# Substitutions in a minibinder against an Hpt domain protein

The target was an Hpt domain-containing protein from Cloacibacillus porcorum, possibly a single domain of it: MGNAPLFEKMLCKFLTDQSFSEARKSFESCEWQSFMRNVHTLKGLSGNLSINVIYNTASQIVSLLRANDLEGAKALFPSLEEEYGAVSKAIGLAAEAD

The starting design was an 86-residue minibinder: MSEEERRRERRRRAIRRLAKLAALARQLAAGPPSPEEEAELRRMIEEIGREFRAESDGDDADEAARNFVRFHHRFVDEVLERWRSQ

Co-folded model of the target and the binder:
Amino acid sequence: MGNAPLFEKMLCKFLTDQSFSEARKSFESCEWQSFMRNVHTLKGLSGNLSINVIYNTASQIVSLLRANDLEGAKALFPSLEEEYGAVSKAIGLAAEAD
Amino acid sequence: MSEEERRRERRRRAIRRLAKLAALARQLAAGPPSPEEEAELRRMIEEIGREFRAESDGDDADEAARNFVRFHHRFVDEVLERWRSQ
Repeated sequence: MGNAPLFEKMLCKFLTDQSFSEARKSFESCEWQSFMRNVHTLKGLSGNLSINVIYNTASQIVSLLRANDLEGAKALFPSLEEEYGAVSKAIGLAAEAD
Repeated sequence: MSEEERRRERRRRAIRRLAKLAALARQLAAGPPSPEEEAELRRMIEEIGREFRAESDGDDADEAARNFVRFHHRFVDEVLERWRSQ
């Protein structure tokens, strides 16, 4: 049924979205505007799926970057990496039937 | 009790909410729900939205929770319309 794919499409959107990988590349390249844009996109995707652990950390990073607290934002990125990895693994197992 | 354990529990709750959403989608795909089943699914969406809001700290967390609830109610509406047009 075409209606079930709408939710699965959102899960696939989260799993295939490049925002996290682009955020990591931007972090490594010190491209802070790109880093903020990609973390902000990840925040929105996480909110659409009620993934508060990613939403909260991404929101904190964006807020710190907007306040020009780069070191605070950098300090939180490892937490975002851990949370993204754990949640993406859990979602990947549920979405394996595509 | 530790901060690490609390962080792990929040993560588990987030994953449980995802599982509830997946179950909702499977139920809607399996056949047209009765009016009572529909109401139950919509209550679940609102409960998940309240749980998300209660555990979220972002400046726009209220808006994010409202968007979550609106989006998933629209999803239910679209699926029900599809069933009715069969």

The target site comprised a nonpolar surface around Phe7, Met10, Ala90 and Ile91, a loop at Ser50 and Ile51, and a helix bearing Asn52, Tyr55 and Asn56. Glu82 and Glu83 added an acidic patch. All structures and outcomes here were computed, not measured, and real binding may differ.

## Round 1: R10Q and R11F

When R10Q and R11F were modeled, the complex was stabilized, and the variant became the current lead. In binder helix 1, Arg11 had rested against target Ala86; phenylalanine also reached Val87. Position 10 still only grazed target Asn52 and Val53. Broader nonpolar contact may have helped, though neither substitution was tested alone.

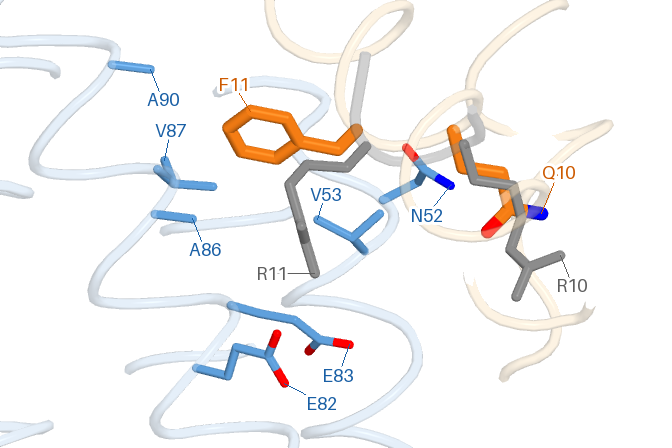
R10Q and R11F near target Asn52, Ala86 and Val87, with old side chains gray, new ones orange and target residues blue. In every panel, a dashed line is a polar contact in that particular model; some don't hold up in repeat predictions, and the text doesn't count them.

## Round 2: E55G

With E55G, the predicted result was an improvement in binding, and the substitution was kept. Binder residue 55, at the end of helix 2, lost its packing against target Asn52 but retained backbone hydrogen bonds to Asn52 and Asn56. The backbone probably mattered most, and glycine may have let it settle more comfortably.

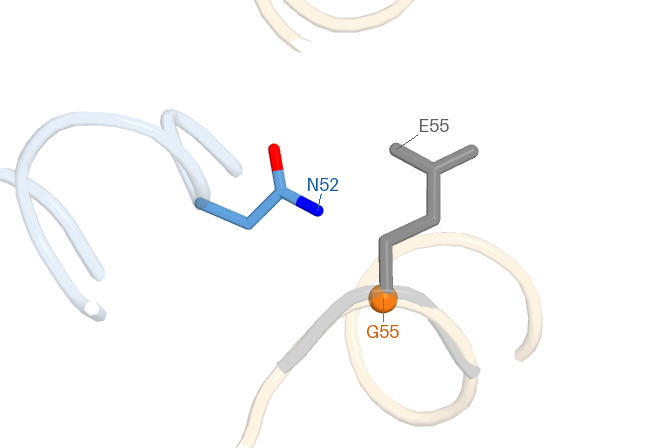
E55G beside target Asn52.

## Round 3: R7E, A14E, A22T and F75M

Together, R7E, A14E, A22T and F75M greatly weakened predicted binding and were discarded. No reliable complex emerged. In the current lead, binder Arg7 paired with target Glu83, Ala14 lay against target Ile51, and Phe75 covered target Pro5, Leu6 and Phe7, the last also grazed by binder Ala22. Reversing one charge and burying another were plausible causes.

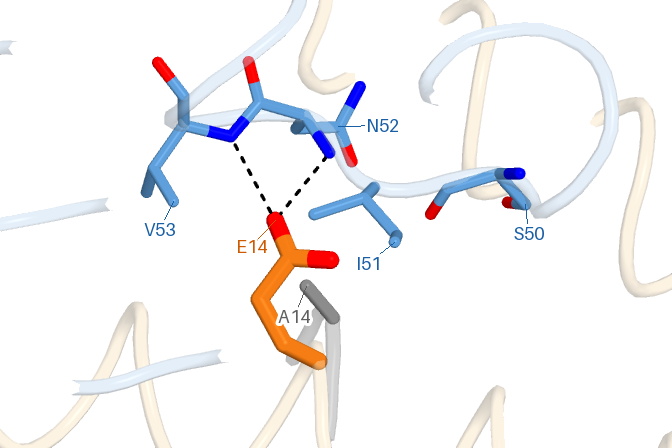
A14E near target Ser50, Ile51 and Asn52.

## Round 4: Q10T, F52L and S56N

When Q10T, F52L and S56N were modeled, the complex was severely destabilized, so the current lead stood. The binder's placement became uncertain. Its Phe52 had spanned target Gly47, Ser50, Asn52 and Tyr55, its Ser56 had adjoined that tyrosine, and its Gln10 had been peripheral. Loss of the broad aromatic face was a likely, though unisolated, cause.

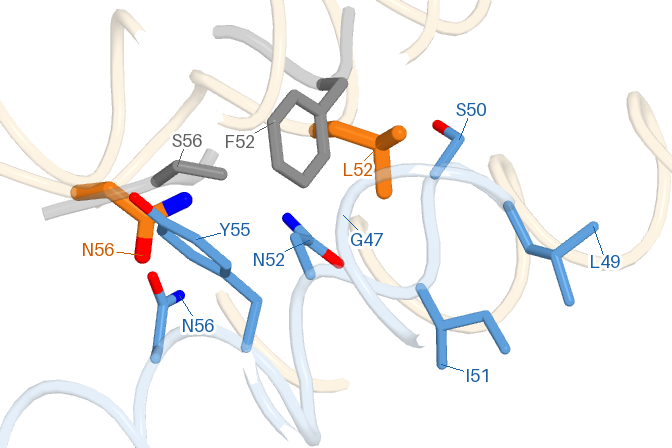
F52L and S56N, superimposed on the earlier pose, near target Ser50, Asn52 and Tyr55.

## Round 5: A64V

The computed result of A64V was reduced binding, and alanine stayed. In binder helix 3, valine kept the contact with target Tyr55 and added Gly47. Elsewhere, binder Arg26 lost its salt bridge to target Asp98, His72 its hydrogen bond to target Asn48, and Phe75 its contact with target Pro5. The branched side chain may have nudged the binder out of position.

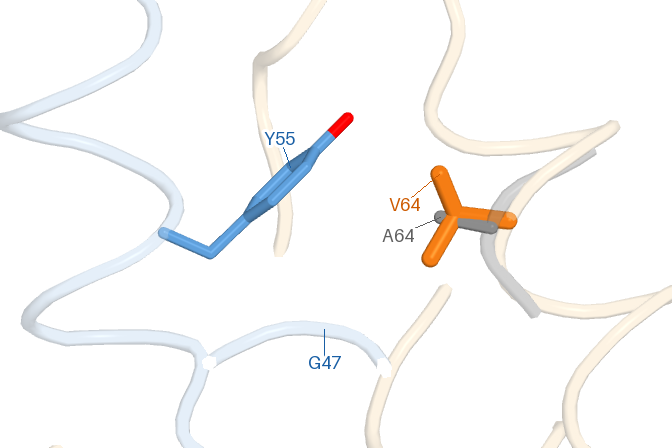
A64V beside target Gly47 and Tyr55.

## Round 6: L21V, F52S and G58F

What L21V, F52S and G58F did to predicted binding was weaken it sharply, and none was kept. The variant had no dependable binding geometry. Binder Leu21 had touched target Phe7, while Gly58 had skirted target Tyr55, Asn56 and Ser59. Suspicion again fell on removing binder Phe52, whose ring serine could hardly replace, although the other substitutions may have contributed.

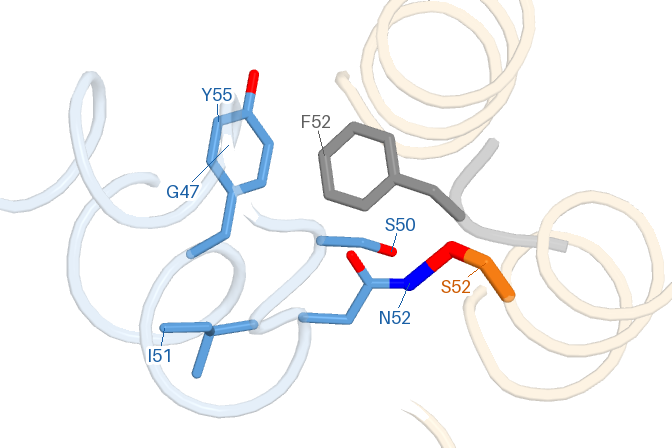
F52S near target Gly47, Ser50, Asn52 and Tyr55.

## Round 7: G58M and F68Y

When G58M and F68Y were modeled, the complex was strongly destabilized, and both were dropped. The binder could not be placed with confidence. Its Phe68 had lain against target Asn48 and Ser50, where an added hydroxyl might lack room or a hydrogen-bond partner. An effect of the methionine could not be excluded.

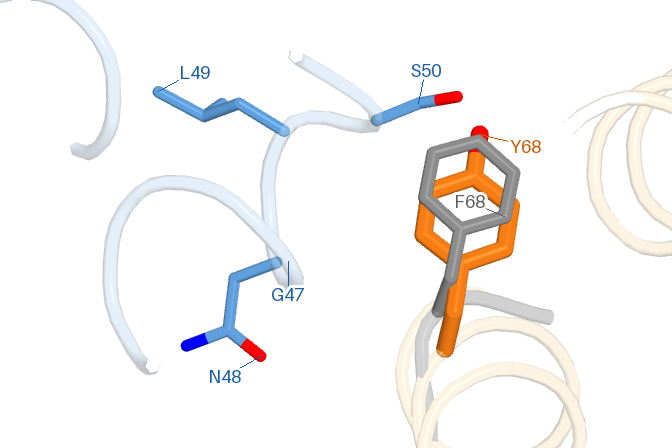
F68Y beside target Asn48 and Ser50.

## Round 8: F11R, L18V, S56T and V69E

With F11R, L18V, S56T and V69E, the expected result was better binding, and all four entered the current lead. Binder Arg11 traded nonpolar packing for a salt bridge to target Glu82. Val18 kept target Ile51 and Ile91 but released Leu49, Thr56 stayed on target Tyr55, and position 69 remained without lasting contact. Binder Ala29 gained target Asn3 and Ala4, while Leu21 left target Phe7. Charge pairing may have helped, but the credit could not be divided.

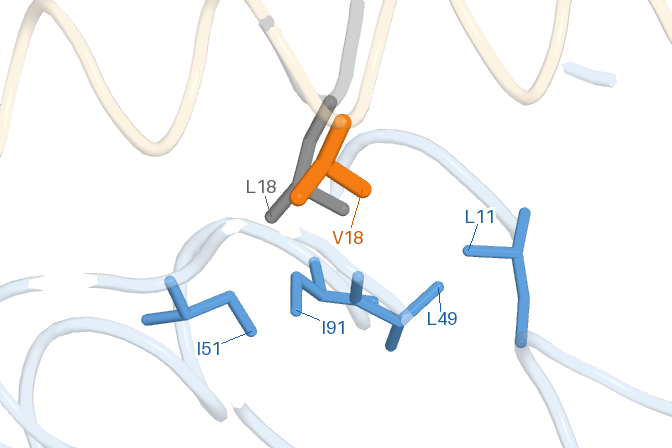
L18V among target Leu49, Ile51 and Ile91.

## Round 9: V18L, A29L, F68Y and R82Y

The set V18L, A29L, F68Y and R82Y greatly weakened computed binding and was rejected. Binder Leu18 regained target Leu49, but Leu29 moved from target Asn3 and Ala4 to Pro5, Tyr68 lost target Asn48, and Tyr82 lost target Leu6. Earlier leads had tolerated Leu18, so the others were likelier causes, notably the recurring F68Y.

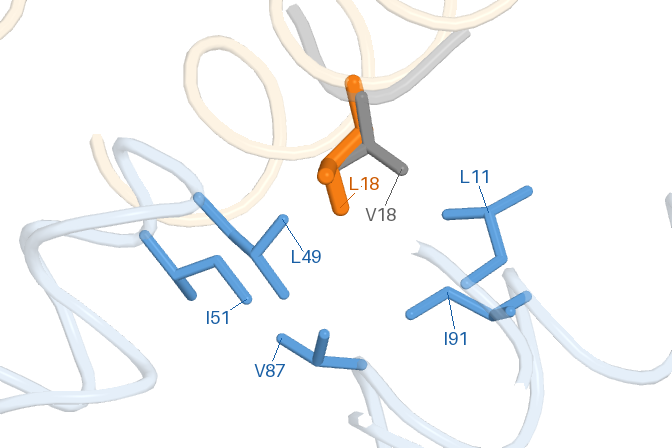
V18L among target Leu49, Ile51 and Ile91.

## Round 10: A25F

When A25F was modeled, the complex was destabilized, and alanine was retained. Either side chain met target Phe7 from helix 1. Binder Phe75 gained target Met10, while Arg11 exchanged its salt bridge to target Glu82 for contact with Val87. The larger ring perhaps displaced a helix that already fitted closely.

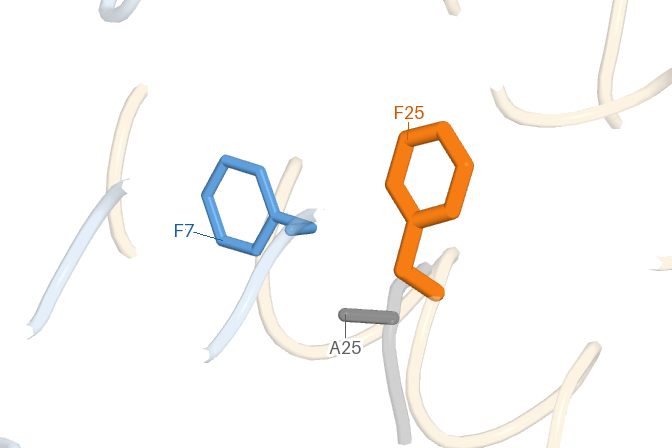
A25F beside target Phe7.

## Round 11: R11K

The predicted result of R11K was a large loss of binding, so arginine stayed. Lysine preserved the salt bridge to target Glu82 and added contact with Val53, while binder Ala29 lost target Asn3. These modest changes did not explain so large an effect, but positive charge alone was apparently insufficient.

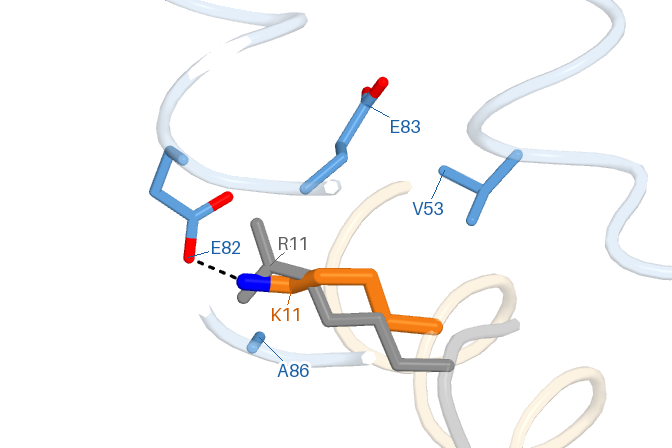
R11K near target Val53, Glu82 and Glu83.

## Round 12: I15L, F75L, V79I and R82T

Together, I15L, F75L, V79I and R82T left predicted binding about as it was, and were not adopted. Binder residue 15 stayed on target Ala90. In helix 3, residues 75 and 79 moved from target Phe7 and Asn3, respectively, to Leu6, which binder residue 82 released. This repacking may have balanced losses with gains.

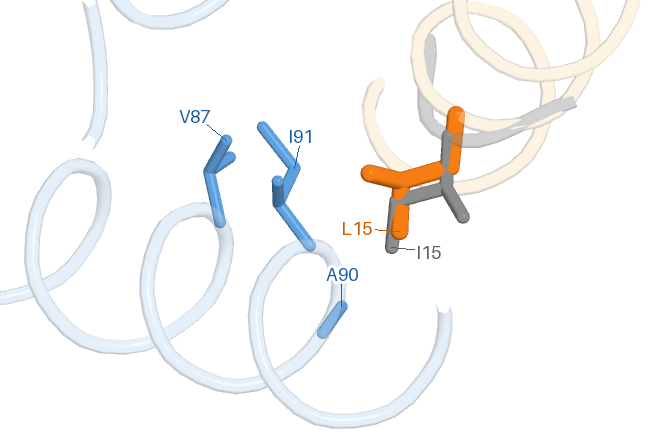
I15L near target Val87, Ala90 and Ile91.

## Round 13: I15L, G58P and R82E

When I15L, G58P and R82E were modeled, the complex was stabilized, and the variant became the current lead. Binder Leu15 kept target Ala90, Pro58 made no persistent contact, and binder Glu82 left target Leu6, only brushing Asn3. Elsewhere, binder Leu21 regained target Phe7 and Asp57 hydrogen-bonded to target Gln60, although Val18 lost target Ile91. Binder Arg11 now paired with target Glu83 instead of Glu82. Proline may have steadied the start of helix 3, but its effect was not isolated.

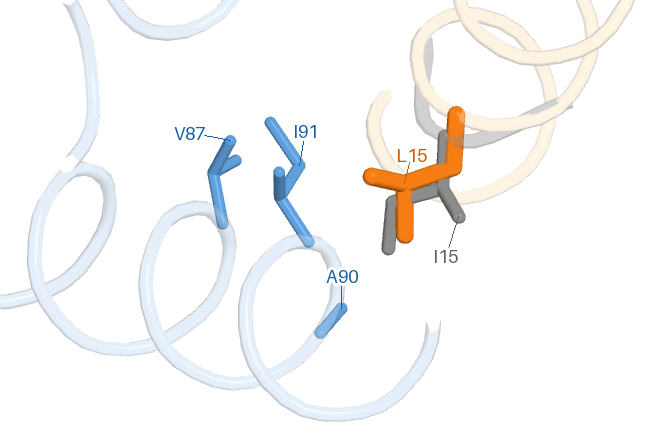
I15L alongside target Val87, Ala90 and Ile91.

## Round 14: R17K and H72I

With R17K and H72I, the expected result was a severe loss of binding, and neither was kept. No trustworthy arrangement remained. Binder Arg17 had hydrogen-bonded to target Ser50, including its backbone, and to Asn52. Binder His72 had touched target Phe7 and bonded to the Asn48 backbone. Lysine lacks arginine's branched array of donors and isoleucine's side chain has none, so either could have broken this network.

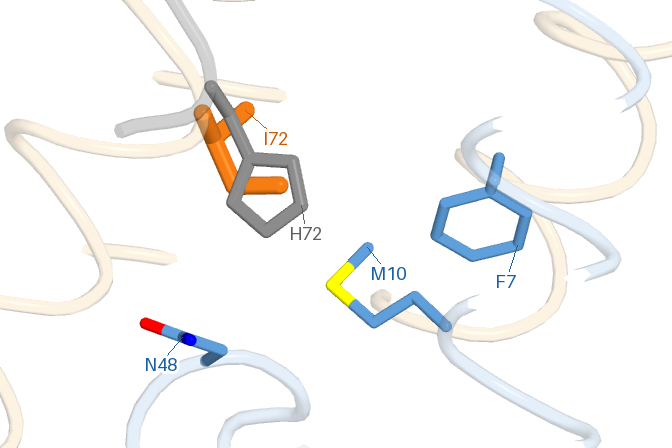
H72I, superimposed on the earlier pose, near target Phe7, Met10 and Asn48.

## Round 15: A22P, G55F and A64G

What A22P, G55F and A64G did to computed binding was weaken it drastically, and the current lead stood. Without a credible pose, causes could only be inferred. Proline could have kinked helix 1 near target Phe7, phenylalanine could have disturbed the backbone bonds to target Asn52 and Asn56, and glycine removed a methyl group that had faced target Tyr55.

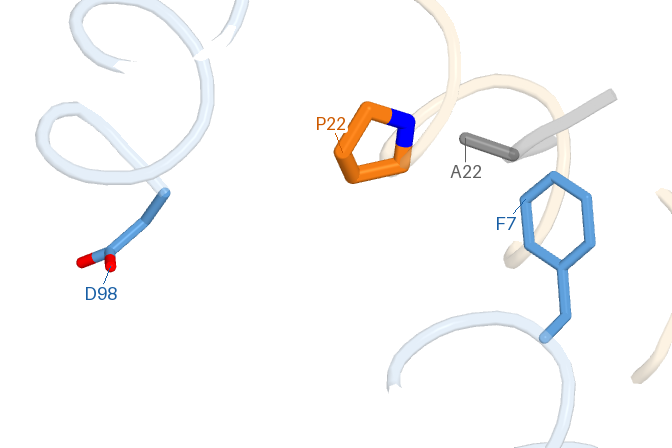
A22P, superimposed on the earlier pose, near target Phe7 and Asp98.

## Round 16: A22L, I48Y and F68V

When A22L, I48Y and F68V were modeled, the complex was greatly destabilized, and the set was discarded. Its geometry was unresolved. Binder Ala22 and Ile48 had only skimmed target Phe7 and Ser50, respectively. Larger residues may have crowded these margins, while valine probably could not cover target Asn48 and Ser50 as binder Phe68 had.

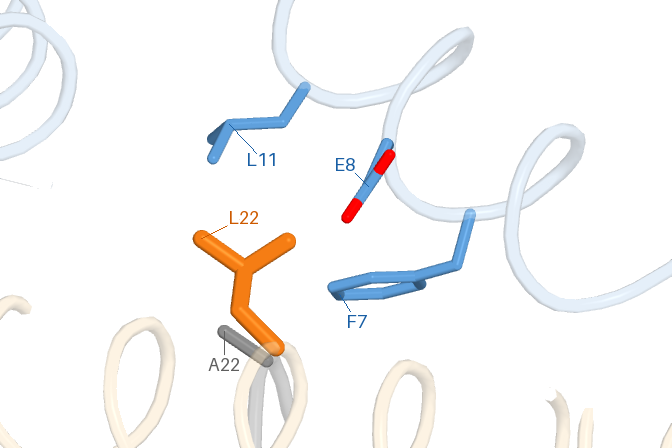
A22L, superimposed on the earlier pose, near target Phe7, Glu8 and Leu11.

## Round 17: R11K and L21V

The predicted result of R11K and L21V was much weaker binding, and both were rejected. Lysine shifted the salt bridge from target Glu83 to Glu82 and exchanged packing on Ala86 and Val87 for Val53 and Glu83. The shorter Val21 no longer nestled against target Phe7 and Leu49, and binder Gln10 and Arg17 lost hydrogen bonds to target Asn52 and Ser50, respectively. Because R11K alone had been costly, valine's share remained unknown.

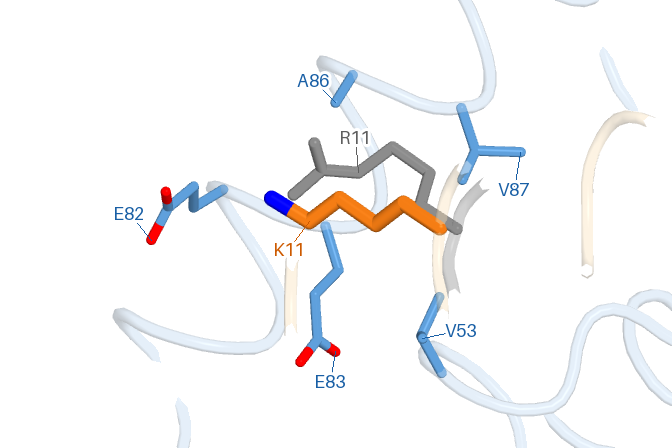
R11K near target Val53, Glu82, Glu83 and Val87.

## The resulting design

The best design, predicted to bind far better than the start, came from round 13. Its net substitutions were R10Q, I15L, L18V, E55G, S56T, G58P, V69E and R82E.

Its sequence was: MSEEERRREQRRRALRRVAKLAALARQLAAGPPSPEEEAELRRMIEEIGREFRAGTDPDDADEAARNFERFHHRFVDEVLEEWRSQ

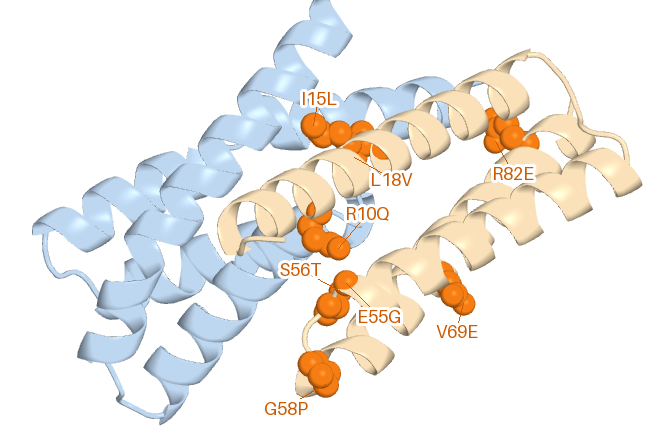
The final complex, with the target pale blue, the binder pale orange and side chains differing from the start as orange spheres.

## What the predictions favored

The predictions favored binder Phe52 and Phe68 around target Ser50, with binder Arg17 and His72 hydrogen-bonding to the nearby target backbone. Every variant altering these fared far worse, though always with other substitutions present. Nonpolar binder residues at 14, 15, 18 and 21 covered target Ile51, Ala90, Leu49 and Phe7.

Single substitutions gave the firmest guidance: glycine at binder position 55 against target Asn52 and Asn56, alanine at 25 and 64 against target Phe7 and Tyr55, and arginine over lysine at 11 beside the acidic patch. The far end of binder helix 3 appeared more tolerant. The predictions thus argued against adding bulk where the helices approached the target closely and, less directly, against placing charge on target Ile51, putting proline within helix 1, or altering the binder's central aromatic rings and hydrogen-bond donors.